Mutating a nanobody against a Variovorax DUF3658 protein

How does a binder hold a mostly helical surface whose small alanines and serines offer little to grip? This site, on a DUF3658 domain-containing protein from Variovorax, mixes such residues with leucines, a tryptophan and scattered charges, so a nanobody must reconcile nonpolar packing with the needs of polar groups.

Target sequence: MPRRCKVFGRIWPEADVHPGHASWGFRTMTDNDTFDTELSPAEREQVARLPESDLALIDAALLSQVTGQWRKVARVVGMAMLSMPDHTEDVPDAFFARRVALLVESGRLESQGDLRRMRFSEVRWRSA

Starting nanobody: EVQLVESGGGLVQAGGSLRLSCVASGITVEDNGLAWYRQPPGNERDWVATIVRDDTFYADSVKGRFTVSRDNAKNTLYLQMNSLEPEDTATYYCWDWNNFIWGQGTLVTVSS

The predicted pose of the binder on its target:
């Protein structure tokens, strides 16, 4: 069964979460053959159809979770997804991780570690 | 305790303008990512605009008509809404991306 990156978009997450298992949709970090930023062909097709306003919303959510201190990319992605009410159906966490990498590339953020592995990389606001 | 209190809603004719305010307490609007959302009658909440640090972001449906801004001295977030359309009718909410807190909302009704 495919794991979906599901962020609760409502104030009452227990109504949408099955007991005994995390439903946050994070990929396990024990898959060393797959980077956290990798998208399946179906996922690539899905994200290619996202309108520009959805990209802006995702970027805004990610930027809102960054601080002046180093923060794990996994935490930034997870909190951004958690903070998005009902607007991002089934957008994979890998795509959020890709957006973090683009924000670093554009000069918005500083990074350290391997951005392809979100538990082994960190970001912060670029000072000055 | 973090609180967000919206005001400035009301009835306005299509083509008109309105400015909404969101007064924050327990946080500093300068240091937080803040957003406007709206909920049309009988529908889900839709994202409208975000301000975070020096960046602003807008939904396609409001781009060019709405402007998000803040006044750090008054600890207040604003939404300037111009060229209003009946489809803009909704309850408008303030959202804090950092604390996951909603305001109580302010109703905007745009009549033809």
């Amino acid at each position: 069964m495919p794991r979906r990156c599901k962020v609760f978009g409502r104030i009452w997450p227990e109504a949408d979460v099955h007991p005994g298992h995390a439903s946050w949709g994070f990929r396990t970090m024990t898959d060393n053959d797959t980077f956290d930023t990798e998208l399946s062909p179906a996922e690539r097709e899905q994200v290619a159809r996202l309108p520009e306003s959805d990209l802006a919303l995702i970027d805004a959510a990610l930027l809102s979770q960054v601080t002046g201190q180093w923060r794990k990319v996994a935490r930034v992605v997870g909190m951004a997804m958690l903070s998005m009410p009902d607007h991002t159906e089934d957008v994979p966490d890998a795509f959020f991780a890709r957006r973090v990498a683009l924000l670093v590339e554009s000069g918005r953020l500083e990074s350290q570690g391997d951005l392809r592995r979100m538990r082994f990389s960190e970001v912060r606001w670029r000072s000055a | 305790e973090v609180q967000l209190v919206e005001s400035g809603g009301g009835l306005v004719q299509a083509g008109g303008s309105l400015r909404l305010s969101c007064v924050a307490s327990g946080i500093t609007v300068e240091d937080n990512g803040l957003a406007w959302y709206r909920q049309p009658p009988g529908n889900e909440r839709d994202w409208v605009a975000t301000i975070v640090r020096d960046d602003t972001f807008y939904a396609d449906s409001v781009k060019g008509r709405f402007t998000v801004s803040r006044d750090n001295a008054k600890n207040t977030l604003y939404l300037q809404m111009n060229s209003l359309e009946p489809e803009d009718t909704a309850t408008y909410y303030c959202w804090d991306w950092n604390n996951f807190i909603w305001g109580q909302g302010t109703l905007v009704t745009v009549s033809s």

All structures and binding changes here are computed predictions, not measurements. Numbering is sequential along each chain, with no antibody scheme applied. Each round mutates the baseline, the best nanobody so far, and only an improvement is carried forward.

Round 1. F57E/A59Y/W95S changes two CDR2 residues and one in CDR3. F57 packs on target A56, A60 and L63, A59 grazes target S53, and W95 rests on target S83. The resulting binder is predicted to grip far less firmly than the baseline. No reliable pose emerges. Losing two aromatic rings plausibly strips away packing, but no single mutation can be blamed.

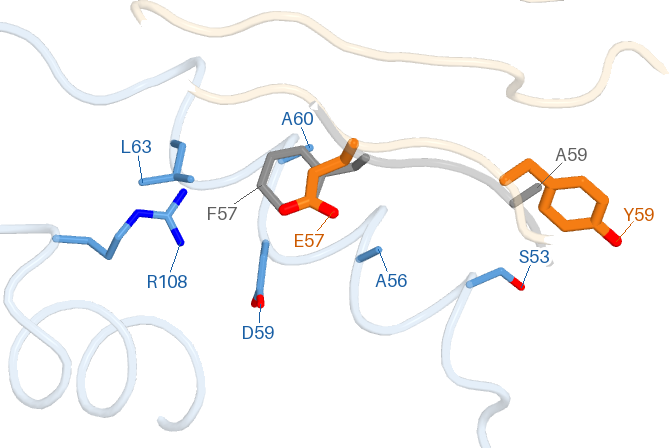
F57E and A59Y near target S53, A56, A60 and L63, with old side chains gray, new ones orange and target residues blue. Only one of the repeated predictions is pictured each time, with dashes for its possible hydrogen bonds; the text follows the consensus of the predictions, so the two can differ.

Round 2. F57Y adds a hydroxyl to the CDR2 ring lying on target A56, A60 and L63. The predicted classification is affinity-reducing. Y57 keeps that packing and gains a hydrogen bond to target R108, so the contacts do not explain the loss. Perhaps the hydroxyl gives up more in hydration than the bond repays.

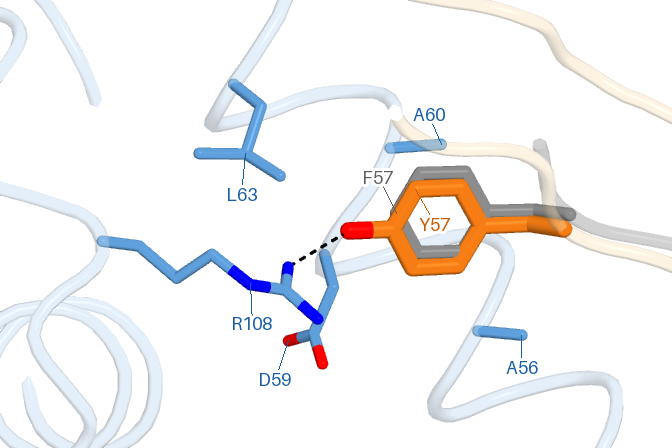
F57Y beside target A56, A60, L63 and R108.

Round 3. R53E/F57K/F100M alters CDR2 and CDR3. R53 leans on target W125, F57 covers target A56, A60 and L63, and F100 touches target M79, L82 and S83. My read of the prediction is a large loss in affinity. The complex has no dependable arrangement. A lysine on the nonpolar patch is one suspect among three.

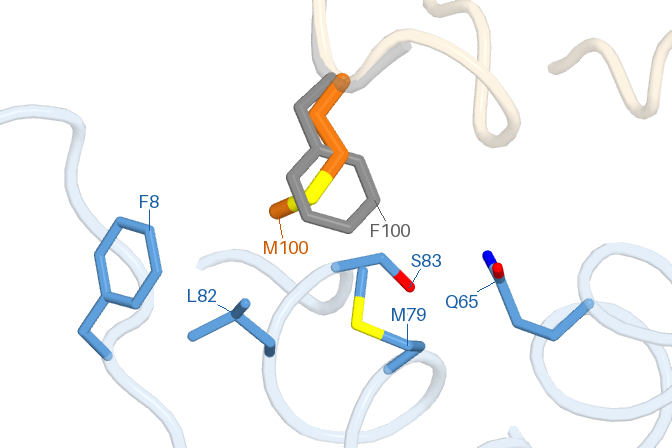
F100M near target M79, L82 and S83, with the variant laid onto the earlier design's pose.

Round 4. R53P replaces the CDR2 arginine that packs on target W125. Engineered into the baseline, it is predicted to loosen binding sharply. The binder finds no convincing pose. Proline cannot reach across a ring as arginine does, and its constrained backbone may distort the loop.

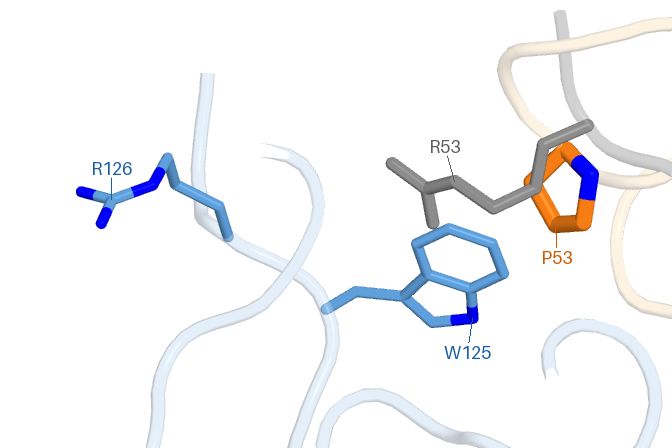
R53P near target W125 and R126.

Round 5. G33M puts a long side chain on a CDR1 glycine that only brushes target S64. The modelled grip is much weaker. With no trustworthy pose to inspect, one can only infer that methionine is too large for the space facing the helix.

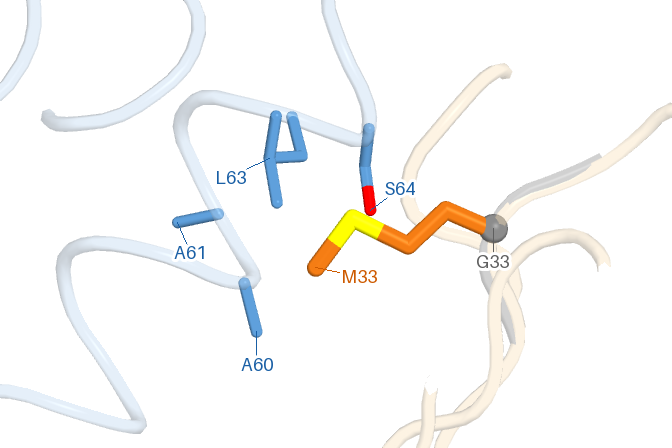
G33M near target A60, A61, L63 and S64, with the variant laid onto the earlier design's pose.

Round 6. V52D introduces a charge in CDR2, where valine packs on target L63 and W125. The mutant is computed to be affinity-reducing. It docks differently, with D52 forming a salt bridge to target R75 and touching target M79. The original nonpolar surroundings probably suit a carboxylate poorly.

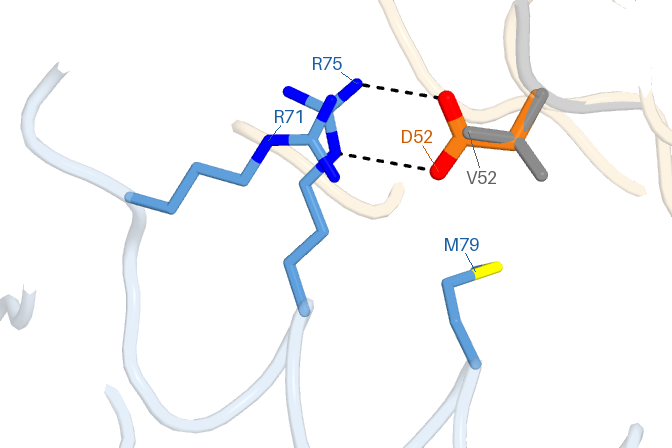
V52D near target R71, R75 and M79, with the old binder laid onto the new pose.

Round 7. D55I removes a CDR2 aspartate that packs against target R108 and forms a salt bridge with it. The prediction points to a gain in affinity, and this variant becomes the baseline. I55 packs on both R108 and W125 of the target. Added nonpolar contact apparently outweighs the ion pair here.

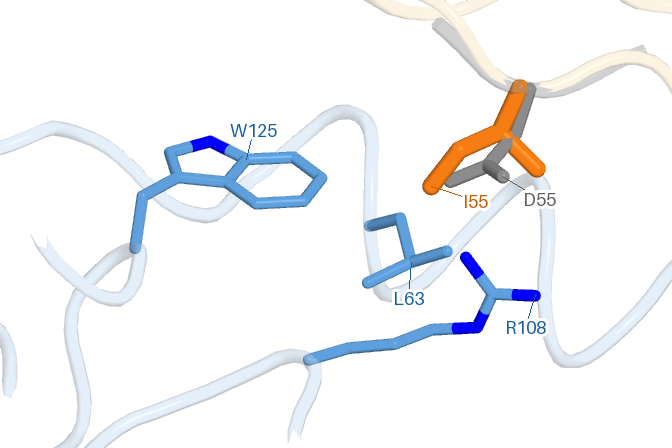
D55I beside target L63, R108 and W125.

Round 8. I55Q/N98T changes the CDR2 isoleucine on target R108 and W125, along with a CDR3 asparagine that hydrogen bonds to the backbone of target S64. Together they are expected to loosen binding. Q55 touches only R108, T98 hardly reaches S64, and binder F57 loses a contact with target D59. Either mutation could be responsible.

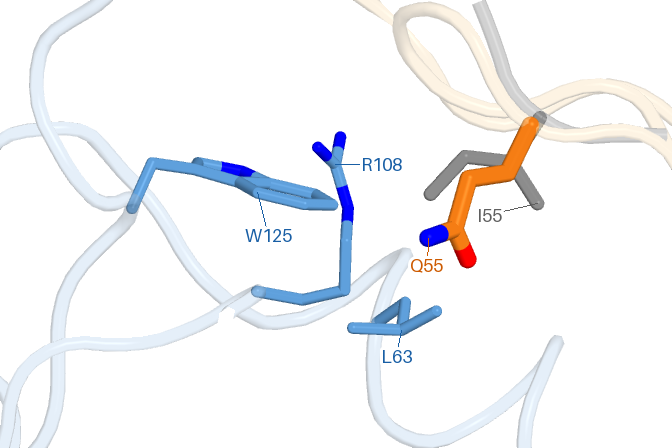
I55Q beside target L63, R108 and W125.

Round 9. I55D/A59H/F100R restores one CDR2 residue and changes another, plus one in CDR3. I55 packs on target R108 and W125, A59 skims target S53, and F100 lies on target L82 and S83. This binder is predicted to grip more firmly, so all three mutations enter the baseline. D55 regains its salt bridge, R100 keeps the phenylalanine's partners, and H59 packs on S53, to which binder D60 gains a backbone hydrogen bond. A better fit around that serine may contribute, though this round cannot divide the credit.

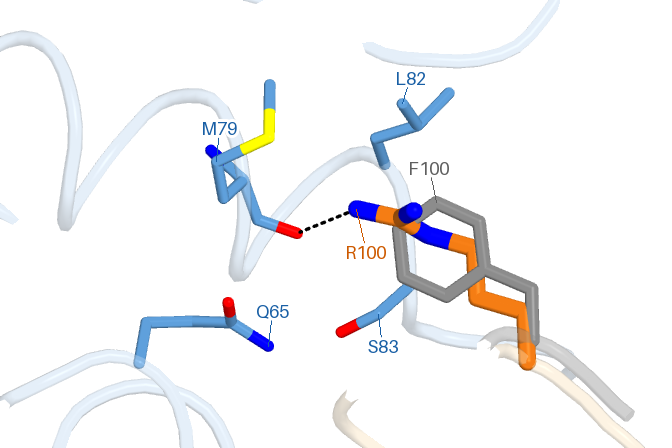
F100R near target Q65, M79, L82 and S83.

Round 10. T50K/R100F changes a CDR2 threonine resting on target A60 and the CDR3 arginine on target L82 and S83. The computed verdict is strongly affinity-reducing. No credible pose remains. Since earlier baselines accommodate F100, a long, charged lysine crowding A60 is the likelier cause, although it is not tested alone.

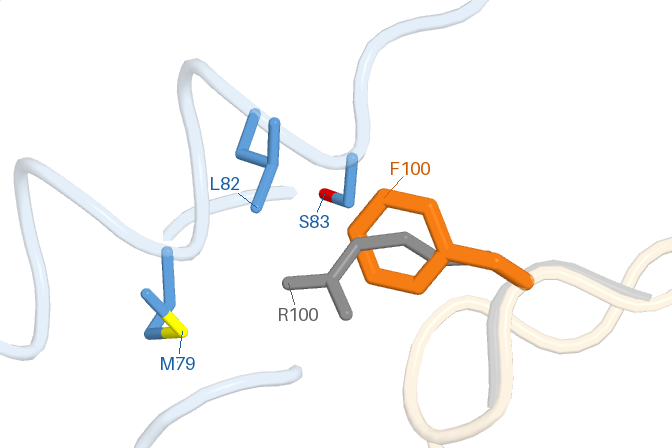
R100F near target M79, L82 and S83, with the variant laid onto the earlier design's pose.

Round 11. V52L/W97D/R100I spans CDR2 and CDR3. V52 touches target L63 and W125, and R100 touches target L82 and S83. W97 contacts target L57, A61, S64, S83, M84 and P85, with a backbone hydrogen bond to target Q65. I read the prediction as a steep loss in affinity. The binding pose is uncertain. Trading such a well-connected ring for a small acid seems costly, but the other mutations may share the blame.

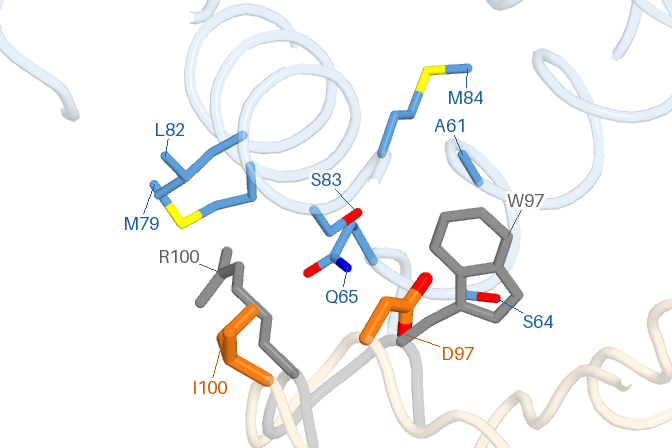
W97D and R100I near target A61, S64, Q65, L82 and S83, with the variant laid onto the earlier design's pose.

Round 12. F57Y returns, again modifying the CDR2 ring on target A56, A60 and L63. In this baseline it is predicted to loosen binding greatly. Y57 keeps its packing and bonds to target R108, but binder D60 loses its backbone hydrogen bond to target S53, and binder W95 leaves target P85. Accommodating the hydroxyl may shift the whole binder slightly.

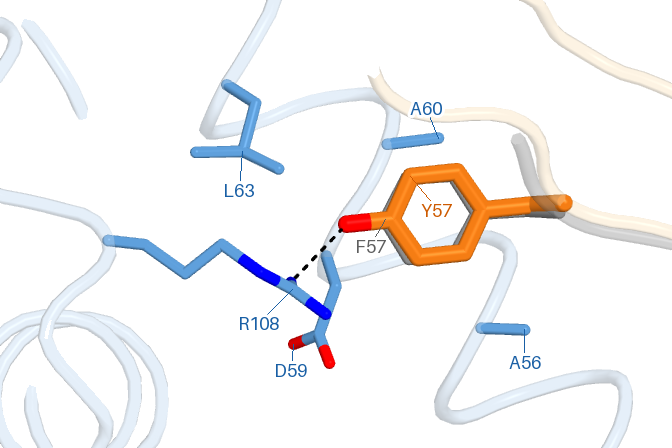
F57Y with target A56, D59, A60, L63 and R108.

Round 13. H59A trims the CDR2 histidine that packs on target S53. The resulting binder is expected to hold the target less firmly. A59 scarcely meets the serine, though binder D60 now packs on it. This single reversal supports a contribution from H59 in round 9, probably through its greater reach.

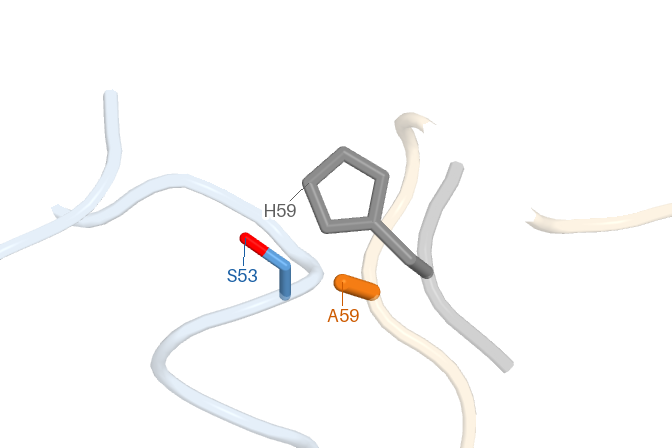
H59A beside target S53.

Round 14. F57Y/W95Y/R100E changes the CDR2 ring on target A56, A60 and L63, plus two CDR3 residues: W95 on target S83 and P85, and R100 on target L82 and S83. The prediction classes it as markedly affinity-reducing. Y57 bonds to target R108 and Y95 to the S83 backbone, but E100 loses L82. Backbone hydrogen bonds from binder D60 to target S53 and binder W97 to target Q65 also vanish. The new bonds seem not to repay these losses, and F57Y is already unfavorable alone.

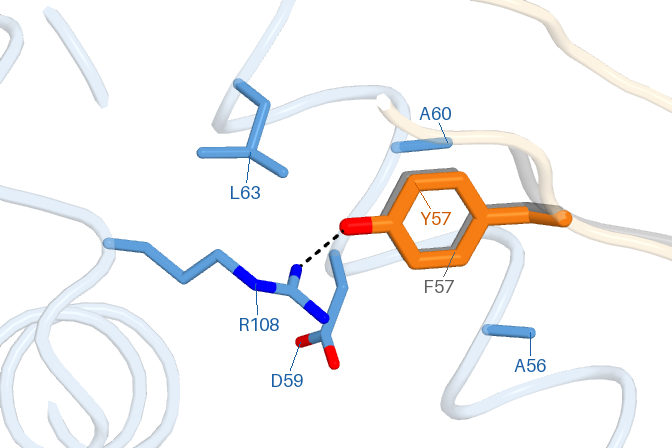
F57Y amid target A56, D59, A60, L63 and R108.

Round 15. G33S/W97Y changes the CDR1 glycine grazing target S64 and the CDR3 tryptophan spread over target L57, A61, S64 and S83 to P85. My reading of the model is a gain in affinity, and both mutations join the baseline. S33 packs on S64. Y97 touches A61, S64 and S83 and retains the backbone hydrogen bond to target Q65. Binder W95 gains a hydrogen bond to the S83 backbone, while binder D55 loses packing on target R108. The smaller ring and added serine may fit better together, but neither is tested separately.

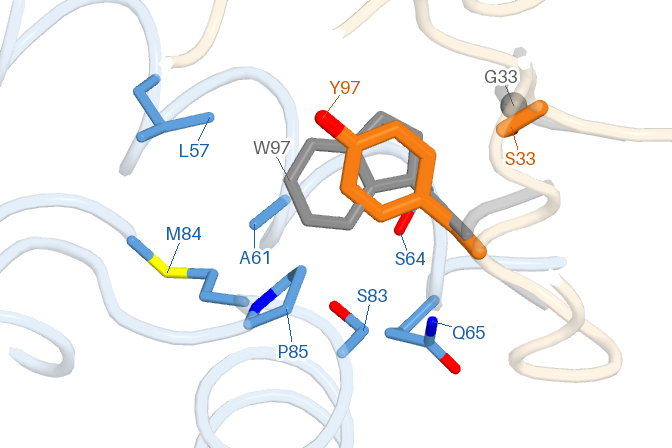
W97Y and G33S near target L57, A61, S64, Q65 and S83.

Round 16. V52A/R53I/F57L reshapes CDR2. V52 touches target L63, S64 and W125, R53 touches target W125, and F57 covers target A56, A60 and L63. The trio is predicted to loosen binding. A52 loses S64, I53 stays on W125, and L57 trades A56 for target D59. Binder W47 shifts from target S53 to A60, and binder D60 loses its hydrogen bonds to S53. Binder D54 and D55 gain packing on W125, suggesting a tilt toward that end at the other's expense.

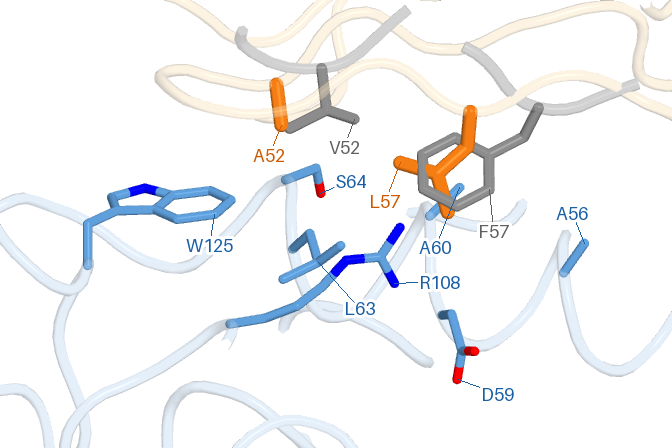
F57L and V52A near target A56, A60, L63, S64 and W125.

Round 17. S33R enlarges the CDR1 serine packed on target S64. The computed grip is far weaker. R33 hydrogen bonds to S64, but binder Y97 loses target A61 and its backbone bond to target Q65. Binder W95 loses packing on target S83, and binder D60 approaches the like-charged target E52. As with methionine, bulk here probably prevents close seating.

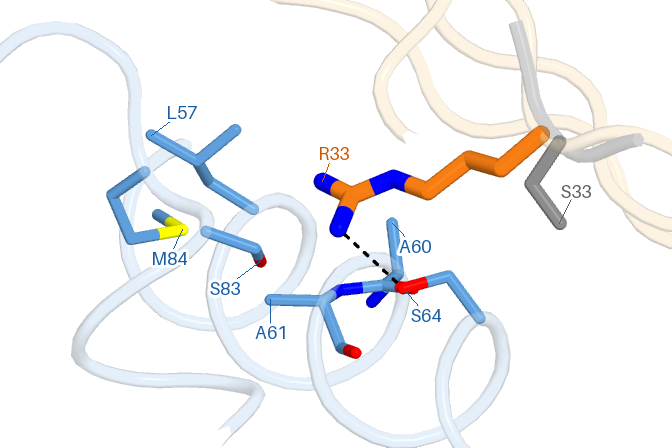
S33R near target A60, A61, S64 and S83.

Round 18. D55N/F57I alters the CDR2 aspartate paired with target R108 and the ring on target A56, A60 and L63. The predicted classification is affinity-reducing. N55 only brushes target R108 and W125, I57 loses L63, and binder W47 and D60 lose their packing and hydrogen bonds, respectively, with target S53. Asparagine seems to offer neither aspartate's charge nor isoleucine's packing, though F57I could also account for the loss.

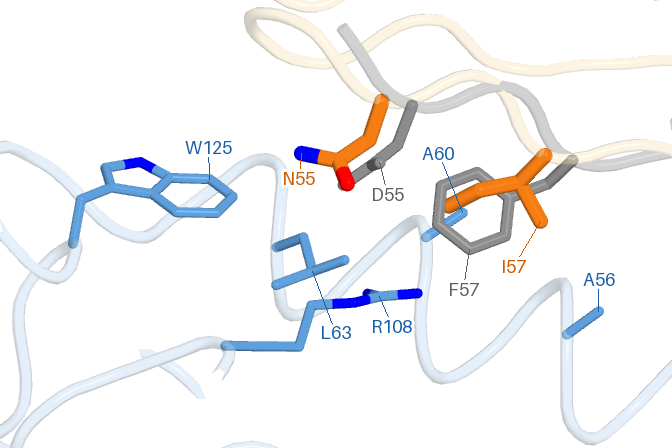
F57I and D55N near target A56, A60, L63, R108 and W125.

The best design comes from round 15 and differs from the start by G33S/A59H/W97Y/F100R. Its interface is modelled with confidence, and it is predicted to bind far better than the starting nanobody.

Final nanobody: EVQLVESGGGLVQAGGSLRLSCVASGITVEDNSLAWYRQPPGNERDWVATIVRDDTFYHDSVKGRFTVSRDNAKNTLYLQMNSLEPEDTATYYCWDYNNRIWGQGTLVTVSS

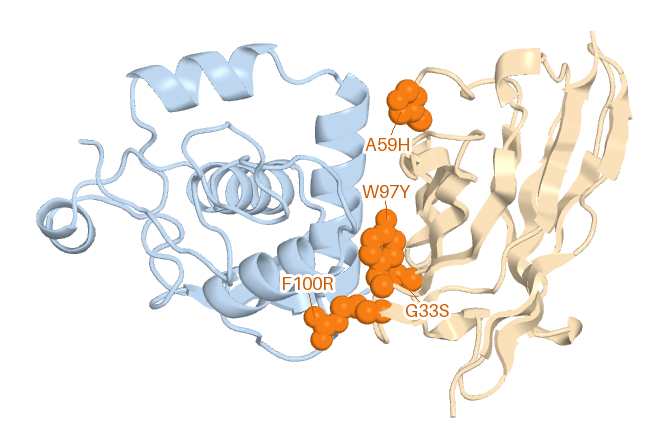
The final complex, with the target pale blue, the binder pale orange and side chains that differ from the start as orange spheres.

Against this target, the predictions favor close packing along the helix from S53 to S64. Binder W47, T50, V52 and F57 cover much of it, with phenylalanine preferred to tyrosine at 57 and a small residue such as serine at 33. Binder H59 and D60 hold target S53 through packing and hydrogen bonds. Binder R53 rests on target W125, while position 55 can offer target R108 either a negative charge or nonpolar packing, with isoleucine favored in the one direct comparison.

In CDR3, the favored design has aromatics at 95 and 97 against target S83, N98 bonded to the target S64 backbone, and a long side chain at 100 reaching target L82. Binder framework residues Y37 and W102 cover target P85. The predictions argue against bulk at binder position 33, an acid at 52 and proline at 53, and less directly against charges at 50, 57 and 97. They also caution against valuing a new hydrogen bond without checking what happens to the contacts around it.